# Substitutions in an antibody Fv against a DUF3889 protein

The target is a DUF3889 domain-containing protein from Peribacillus loiseleuriae, and the sequence used may cover just one domain.

Target sequence: MLSGECFATKKTQEKYPNARIIDYLHIGRISGPQSSIEKFKLRLRDNRREFGVFINSEYNNETERVIKISYKETPN

Starting Fv: VH: QVQLQQSGPELVKPGVSVKISCKASGYLEFGRQWYWVKQRPGQGLEWIGWINPEFGIIKYNEKFKGKATLTADTSSSTASMQLSSLTSEDSAVYFCARSKSTDIVYWGQGTSVTVSS VL: DIVLTQSPASLAVSLGQRATISCRASESVSEGRIDILNWYQQKPGQPPKLLIYRARRLASGIPARFSGSGSRTDFTLTINPVEADDVATYYCQQHYNSRLTFGSGTKLEIK

Modelled complex:
């Protein structure tokens, strides 16, 4: 499995193709019995704005495959 | 298991610059950020900055902007900190460190810098 | 920046007794239910060693007599029972955002 930073970069570029990552925080892992969530906060800048994005990457504990990724924008 | 090896002690005169290096070995899991911490004799820990070479991001404690310059090279697993225009206030032990996420797990042995006139 | 205030600055505790060290943050260090506050032990001439992460989680290889509690702004490191090997300085540290801060430290001695 790719590192959390590498995976977050690829998914951020797909979601926000015109933005650069200018700040990064790996908040941590929330472990569940069958799946776990890696939580990140990034700060992005494109031509007109800077904004934060919380990223939750849920993955299967056995297969290590990503089940889903969610994004939530924040002003900071 | 990760081990961090820092360059050796420095004894220098005021006004010069020094460069401290930190090399990671035995790397089995990624540690994405390199942290630098200052500790003056008998004093507490003070964060200098961190560098994330994967994203090209550098963050400095405001107190150390202009004093410290951080670089890193992922191909050689080495990070460096340059301290400029040294004064007696810069005499300290300097640690490099790396985290798993927000927890700083791996610490170098420290590099003593002594600035004397 | 988030200021971390530790108390006491030093304490002396008898072997086998409980030591309690406090850390108060000037702002919440919680993101959701995750408290991004860590505790370190440092002995003279050595680098810091991680004891507790995310306020309450025991780091690998650390004995269970170390524990952490608290949330948001008020945190406690507890050592129970205190052993001779615990003579050291203890620091809290936050990484709530990209700008880290450390507490001023608490020196533990055996009386």
């Amino acid at each position: 499995m790719l590192s959390g930073e590498c995976f977050a970069t690829k998914k951020t570029q797909e979601k926000y193709p015109n933005a650069r990552i200018i700040d990064y925080l790996h908040i941590g892992r929330i472990s569940g019995p069958q799946s776990s969530i890696e939580k990140f906060k990034l700060r992005l800048r494109d031509n007109r704005r800077e904004f934060g994005v919380f990223i939750n990457s849920e993955y299967n504990n056995e297969t290590e495959r990503v089940i889903k990724i969610s994004y939530k924008e924040t002003p900071n | 298991q990760v081990q961090l090896q820092q360059s050796g002690p420095e004894l220098v005169k005021p006004g010069v610059s020094v460069k401290i290096s930190c090399k990671a070995s035995g790397y089995l899991e990624f540690g994405r950020q390199w942290y630098w911490v200052k500790q003056r004799p008998g004093q507490g820990l003070e964060w200098i900055g961190w560098i994330n070479p994967e994203f090209g991001i550098i963050k400095y404690n405001e107190k150390f902007k202009g004093k410290a310059t951080l670089t890193a090279d992922t191909s050689s697993s080495t990070a460096s900190m340059q301290l400029s225009s040294l004064t007696s206030e810069d005499s300290a032990v300097y640690f490099c460190a790396r985290s798993k996420s927000t927890d700083i797990v791996y610490w170098g042995q420290g590099t003593s810098v002594t600035v004397s006139s | 920046d988030i200021v971390l205030t530790q108390s006491p600055a030093s304490l002396a505790v008898s072997l086998g007794q409980r030591a309690t060290i406090s850390c108060r943050a000037s702002e919440s260090v919680s993101e959701g239910r995750i408290d991004i506050l860590n505790w370190y032990q440092q002995k003279p001439g050595q680098p810091p060693k991680l004891l507790i992460y995310r306020a309450r989680r025991l780091a690998s290889g650390i004995p269970a007599r170390f524990s952490g509690s608290g949330s948001r702004t008020d945190f406690t490191l507890t050592i129970n029972p205190v052993e001779a090997d615990d003579v050291a300085t203890y620091y809290c540290q936050q990484h709530y955002n990209s700008r880290l801060t450390f507490g001023s430290g608490t020196k533990l001695e055996i009386k």

The site centres on the target's strand residues I21 to I30, with neighbouring strands and loops, the N-terminus and the helix after it. Antibody residues are always marked heavy or light; unmarked residues are the target's. Numbering is sequential along each chain. All structures and binding effects here come from computation, not measurement. Each mutant is made from and compared with the parent, the best design so far, which stays unless a replacement is named.

1. What do heavy S101->L and light E31->D do together? Result: They are predicted to diminish binding sharply. In the parent, heavy S101 rests against H26 and light E31 against F54. The mutant cannot be placed reliably on the target, so its contacts offer no explanation.

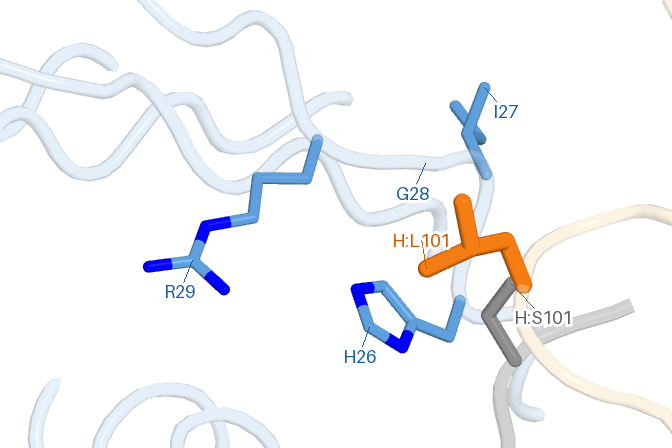
Heavy S101->L near H26 to R29, with the old side chain gray, the new one orange and target residues blue. In every panel, a dashed line is a polar contact in that particular model; the discussion ignores those that don't recur across predictions.

2. What happens with heavy E29->S, in CDR-H1? Result: The mutant is predicted to bind worse. The glutamate has no steady partner, and serine only grazes M1 and G4. Heavy R32 stops packing against E5, but hydrogen bonds form elsewhere, leaving the cause unclear.

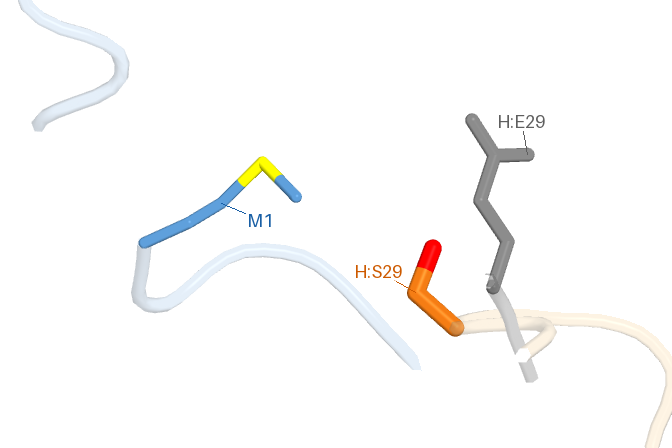
Heavy E29->S near M1, with the old binder laid onto the new pose.

3. What if heavy T102->G removes a side chain from CDR-H3? Result: This is predicted to boost binding, and the mutant becomes the parent. Threonine's packing against L25 and I27 gives way to a backbone hydrogen bond with H26, while heavy F30 gains G4 and F40. Glycine may let the loop settle closer to the strand.

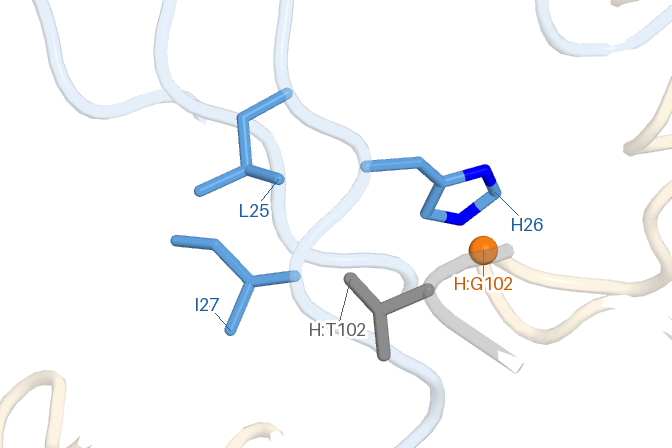
Heavy T102->G beside L25, H26 and I27.

4. How does heavy E29->S fare now, paired with light R57->N? Result: The mutant is predicted to bind better, and both substitutions pass into the new parent. Heavy E29 now lies near the similarly charged E64; serine hydrogen-bonds to it instead and keeps the backbone bond with G4. Light position 57 has no lasting contact either way. Relief of repulsion is plausible, but neither substitution is isolated in this parent.

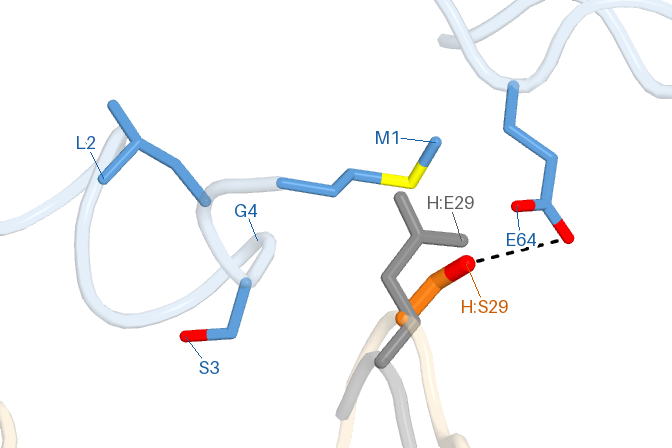
Heavy E29->S with M1 to G4 and E64.

5. What follows from heavy E54->L, in CDR-H2? Result: Predicted binding is diminished. Leucine still lies against E5 and C6, but the backbone hydrogen bond with T9 disappears, suggesting that this helix prefers a polar partner here.

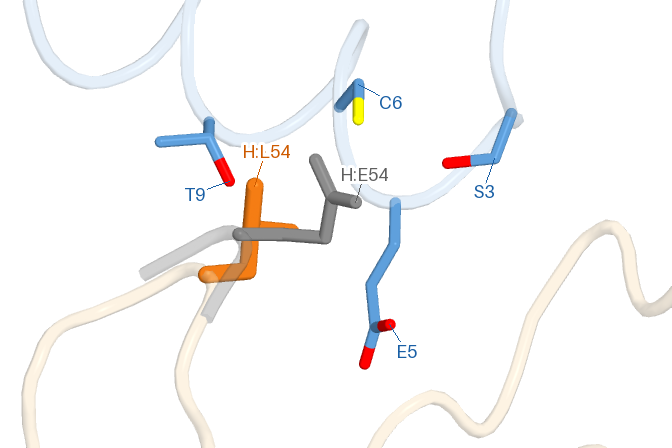
Heavy E54->L beside S3, E5, C6 and T9.

6. And if heavy Y27->N trades a ring for an amide? Result: The Fv is predicted to bind worse. Tyrosine covers M1 and hydrogen-bonds to the L2 backbone, whereas asparagine holds no stable contact. It is probably too short to reach the N-terminus.

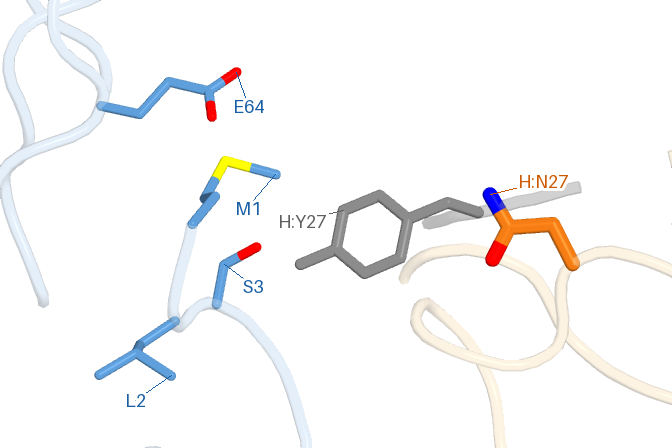
Heavy Y27->N near M1, L2, S3 and E64.

7. What does heavy F30->T do? Result: It is predicted to diminish binding. Phenylalanine nests among G4, H26, E38, F40 and Y59, while threonine merely brushes E5. A small polar group seems unable to cover this partly aromatic patch.

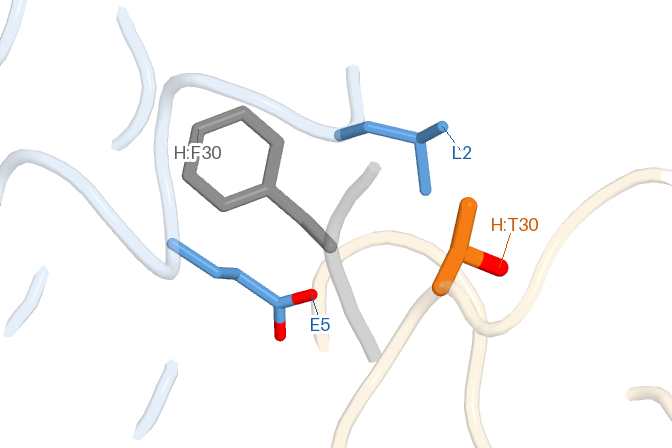
Heavy F30->T near L2 and E5, with the old binder laid onto the new pose.

8. How about heavy F30->G? Result: This mutant is also predicted to bind worse. Glycine only skims S3, G4 and E5, and heavy Y27 and heavy S29 lose contacts with the target's first residues. The ring may therefore anchor the surrounding loop.

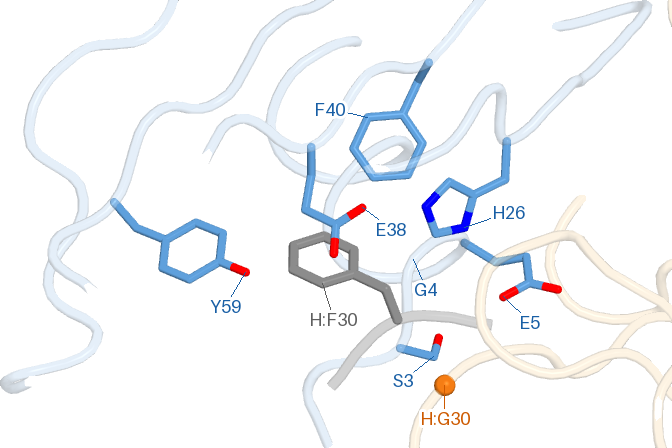
Heavy F30->G with S3 to E5, H26, E38, F40 and Y59.

9. What comes of light I34->F, in CDR-L1? Result: Binding is predicted to be far worse. Phenylalanine keeps isoleucine's contacts with I27, I30 and K39 and adds G28, yet heavy Y27 loses M1 and L2. Perhaps the extra bulk shifts how the whole Fv sits.

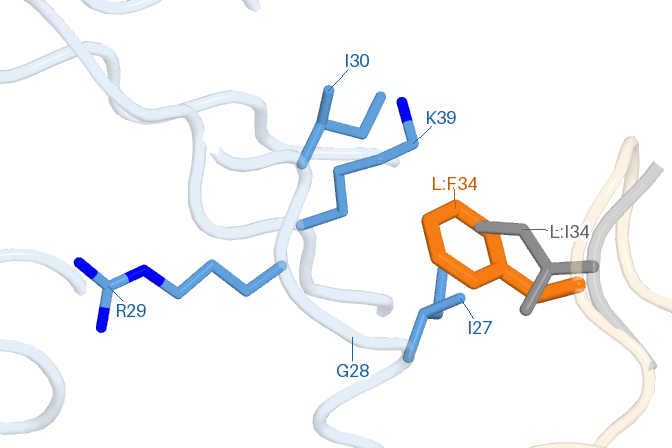
Light I34->F beside I27 to I30 and K39.

10. What if heavy I57->L moves a side-chain branch? Result: Predicted binding is essentially unchanged, and the parent stays. Leucine retains I21 and D23 and adds I22, while heavy Y27 loses its bond to L2. This spot appears to accept either isomer.

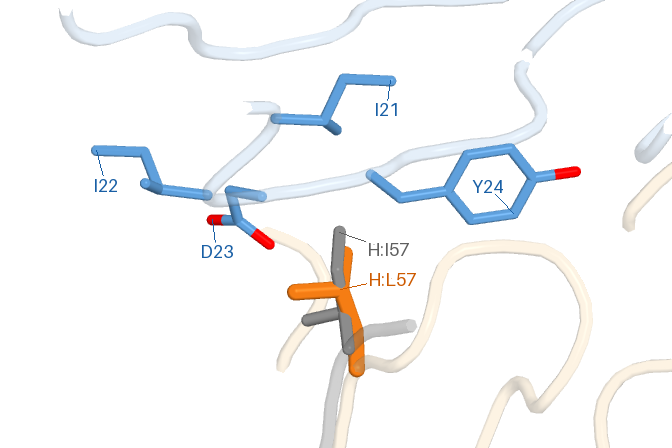
Heavy I57->L along I21 to Y24.

11. What is the effect of light I36->V? Result: It is predicted to diminish binding greatly. Isoleucine lightly touches L25 and I27, valine only I27. Such faint contacts hardly explain the drop; heavy F30 also loses H26, so the effect may be indirect.

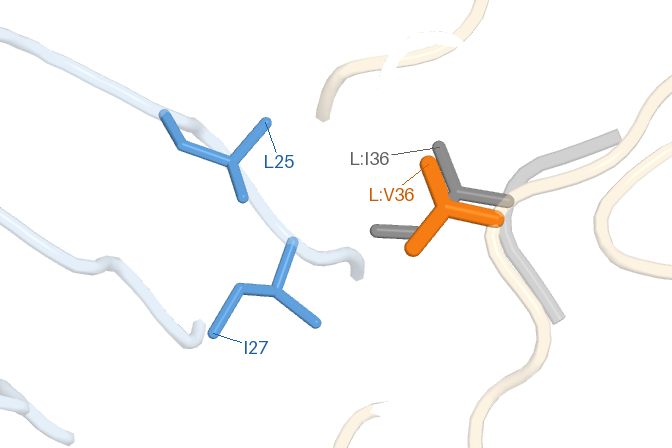
Light I36->V near L25 and I27.

12. What happens when heavy F30->G is joined by heavy R32->Y? Result: The double mutant is predicted to bind worse. Glycine just grazes S3. Tyrosine keeps arginine's backbone bond to E5 and packs there instead of on S3, apparently no substitute for the ring at heavy position 30.

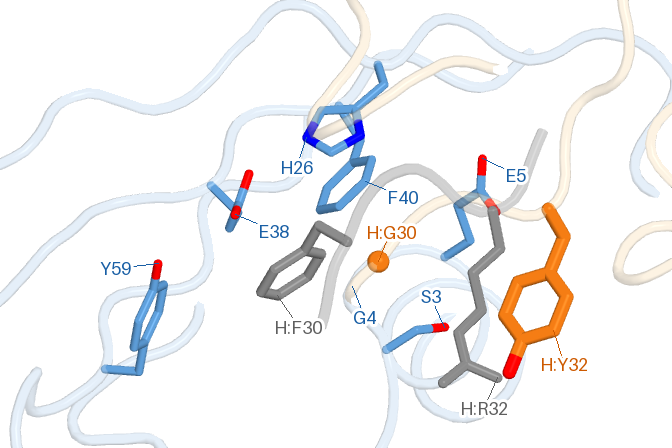
Heavy F30->G and heavy R32->Y with S3 to E5, H26, E38, F40 and Y59.

13. How do heavy F30->K and heavy I57->M fare? Result: Together they are predicted to diminish binding. Lysine forms a salt bridge with E64 but abandons phenylalanine's patch. Methionine keeps I21 and D23 and adds I22, as leucine does. The missing ring is the likelier cause, though the pair is not separated.

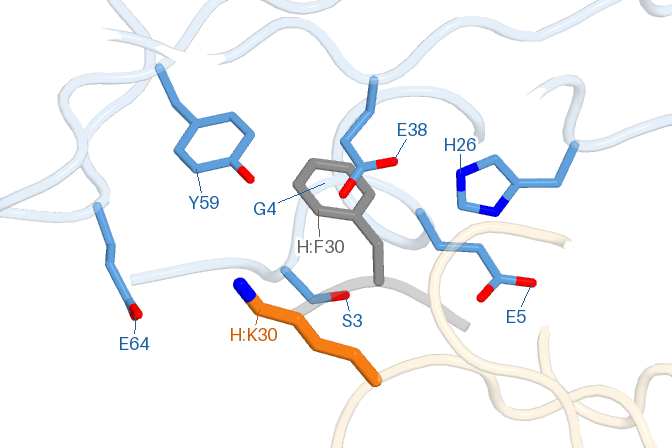
Heavy F30->K with S3 to E5, H26, E38, Y59 and E64.

14. What about heavy F30->L with light E31->R? Result: This mutant is predicted to bind much worse. Leucine, though hydrophobic, makes only glancing contact with S3 and E5. Arginine keeps I27 and F54 and adds L25, but brings positive charge near K41. Lost packing and repulsion may both contribute.

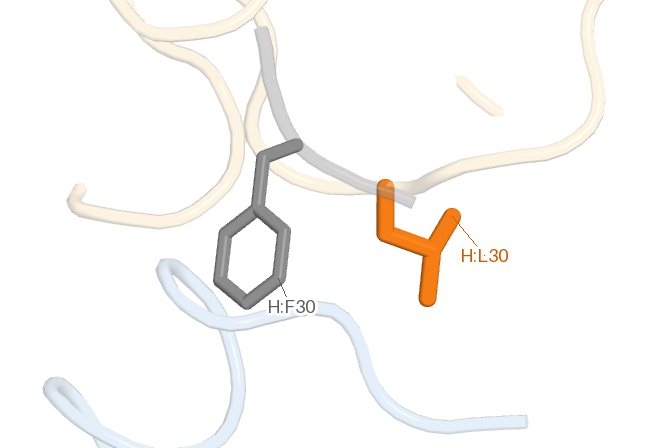
Heavy F30->L, with the old binder laid onto the new pose.

15. Where do heavy R32->G and light I34->Y lead? Result: Predicted binding is sharply diminished. Glycine preserves the backbone bond to E5 but gives up arginine's packing against S3. Tyrosine meets the same I27, I30 and K39 as isoleucine. This mutant alone cannot apportion the cost.

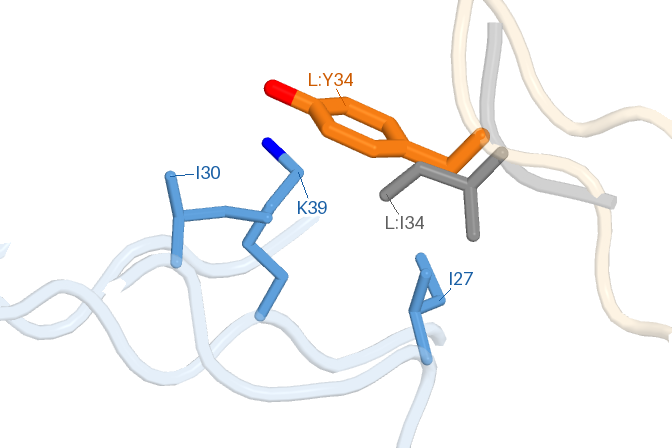
Light I34->Y beside I27, I30 and K39.

16. What does a larger side chain do in light I36->F? Result: The Fv is predicted to bind far worse. Faint contact with L25 and I27 becomes full packing, but heavy E54 loses C6 and T9. Since valine also fares badly, isoleucine's exact shape may matter.

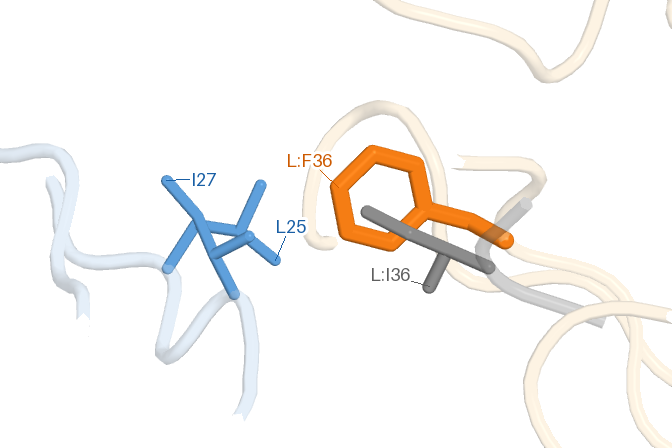
Light I36->F beside L25 and I27.

17. What does light I34->Y do alone? Result: It is predicted to diminish binding. Contacts with I27, I30 and K39 persist, but heavy Y27 loses M1 and L2, as with phenylalanine. The milder drop than in mutant 15 suggests that heavy R32->G adds a cost there.

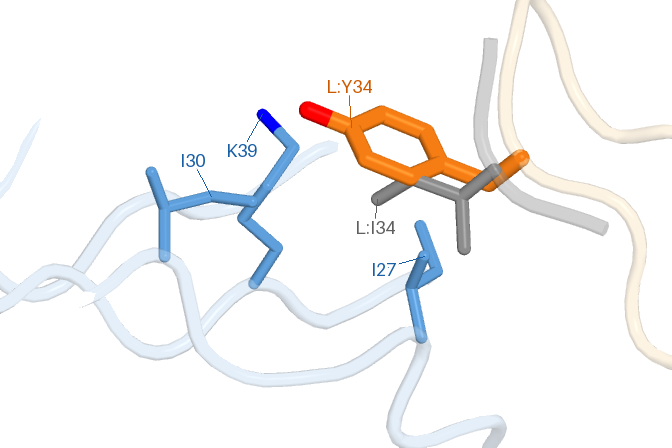
Light I34->Y with I27, I30 and K39.

18. How does heavy K59->N combine with heavy S101->G? Result: The mutant is predicted to bind worse. Asparagine scarcely reaches D23, where lysine packs, and glycine loses serine's hydrogen bond to E38, only brushing H26. Either loss could be responsible.

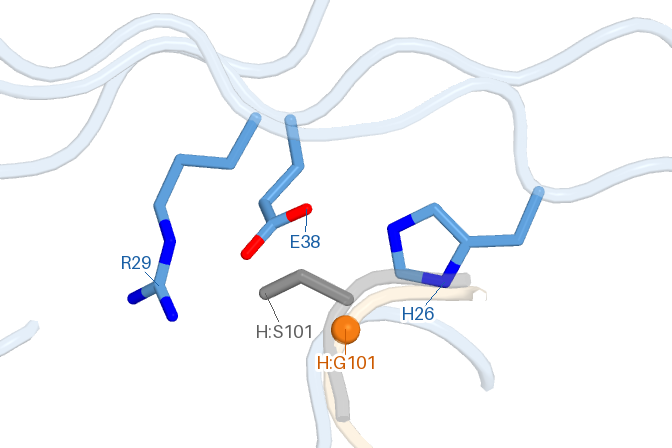
Heavy S101->G near H26, R29 and E38.

The best design is mutant 4, which carries heavy T102->G, heavy E29->S and light R57->N. It is predicted to bind far better than the starting Fv, and its interface is modelled with confidence.

Final Fv: VH: QVQLQQSGPELVKPGVSVKISCKASGYLSFGRQWYWVKQRPGQGLEWIGWINPEFGIIKYNEKFKGKATLTADTSSSTASMQLSSLTSEDSAVYFCARSKSGDIVYWGQGTSVTVSS VL: DIVLTQSPASLAVSLGQRATISCRASESVSEGRIDILNWYQQKPGQPPKLLIYRARNLASGIPARFSGSGSRTDFTLTINPVEADDVATYYCQQHYNSRLTFGSGTKLEIK

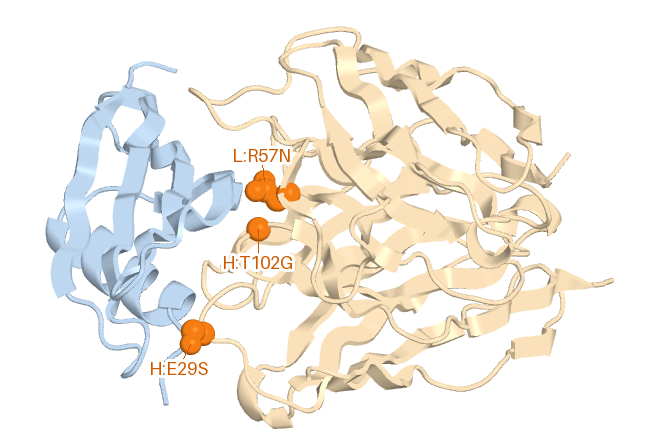
The whole final complex, with the target pale blue, the binder pale orange and side chains that differ from the start as orange spheres.

What, then, does this target want? The predictions favor an aromatic ring at heavy position 30, against H26, F40 and Y59, and heavy Y27 reaching the N-terminus. Around these they favor heavy R32 on S3, heavy E54 by the helix, and glycine at heavy position 102, whose backbone bonds to H26. The best design also offers serine hydroxyls to acids, heavy S29 to E64 and heavy S101 to E38, though neither benefit is isolated. Heavy F55 spans helix and strands but is untested, and heavy position 57 accepts isoleucine or leucine.

On the light chain, the predictions favor isoleucine at positions 34 and 36, near I27. They argue against rings at either position, against valine at light position 36 and, more tentatively, against like charges near E64 or K41. Extra local packing is a poor guide when contacts elsewhere slip away.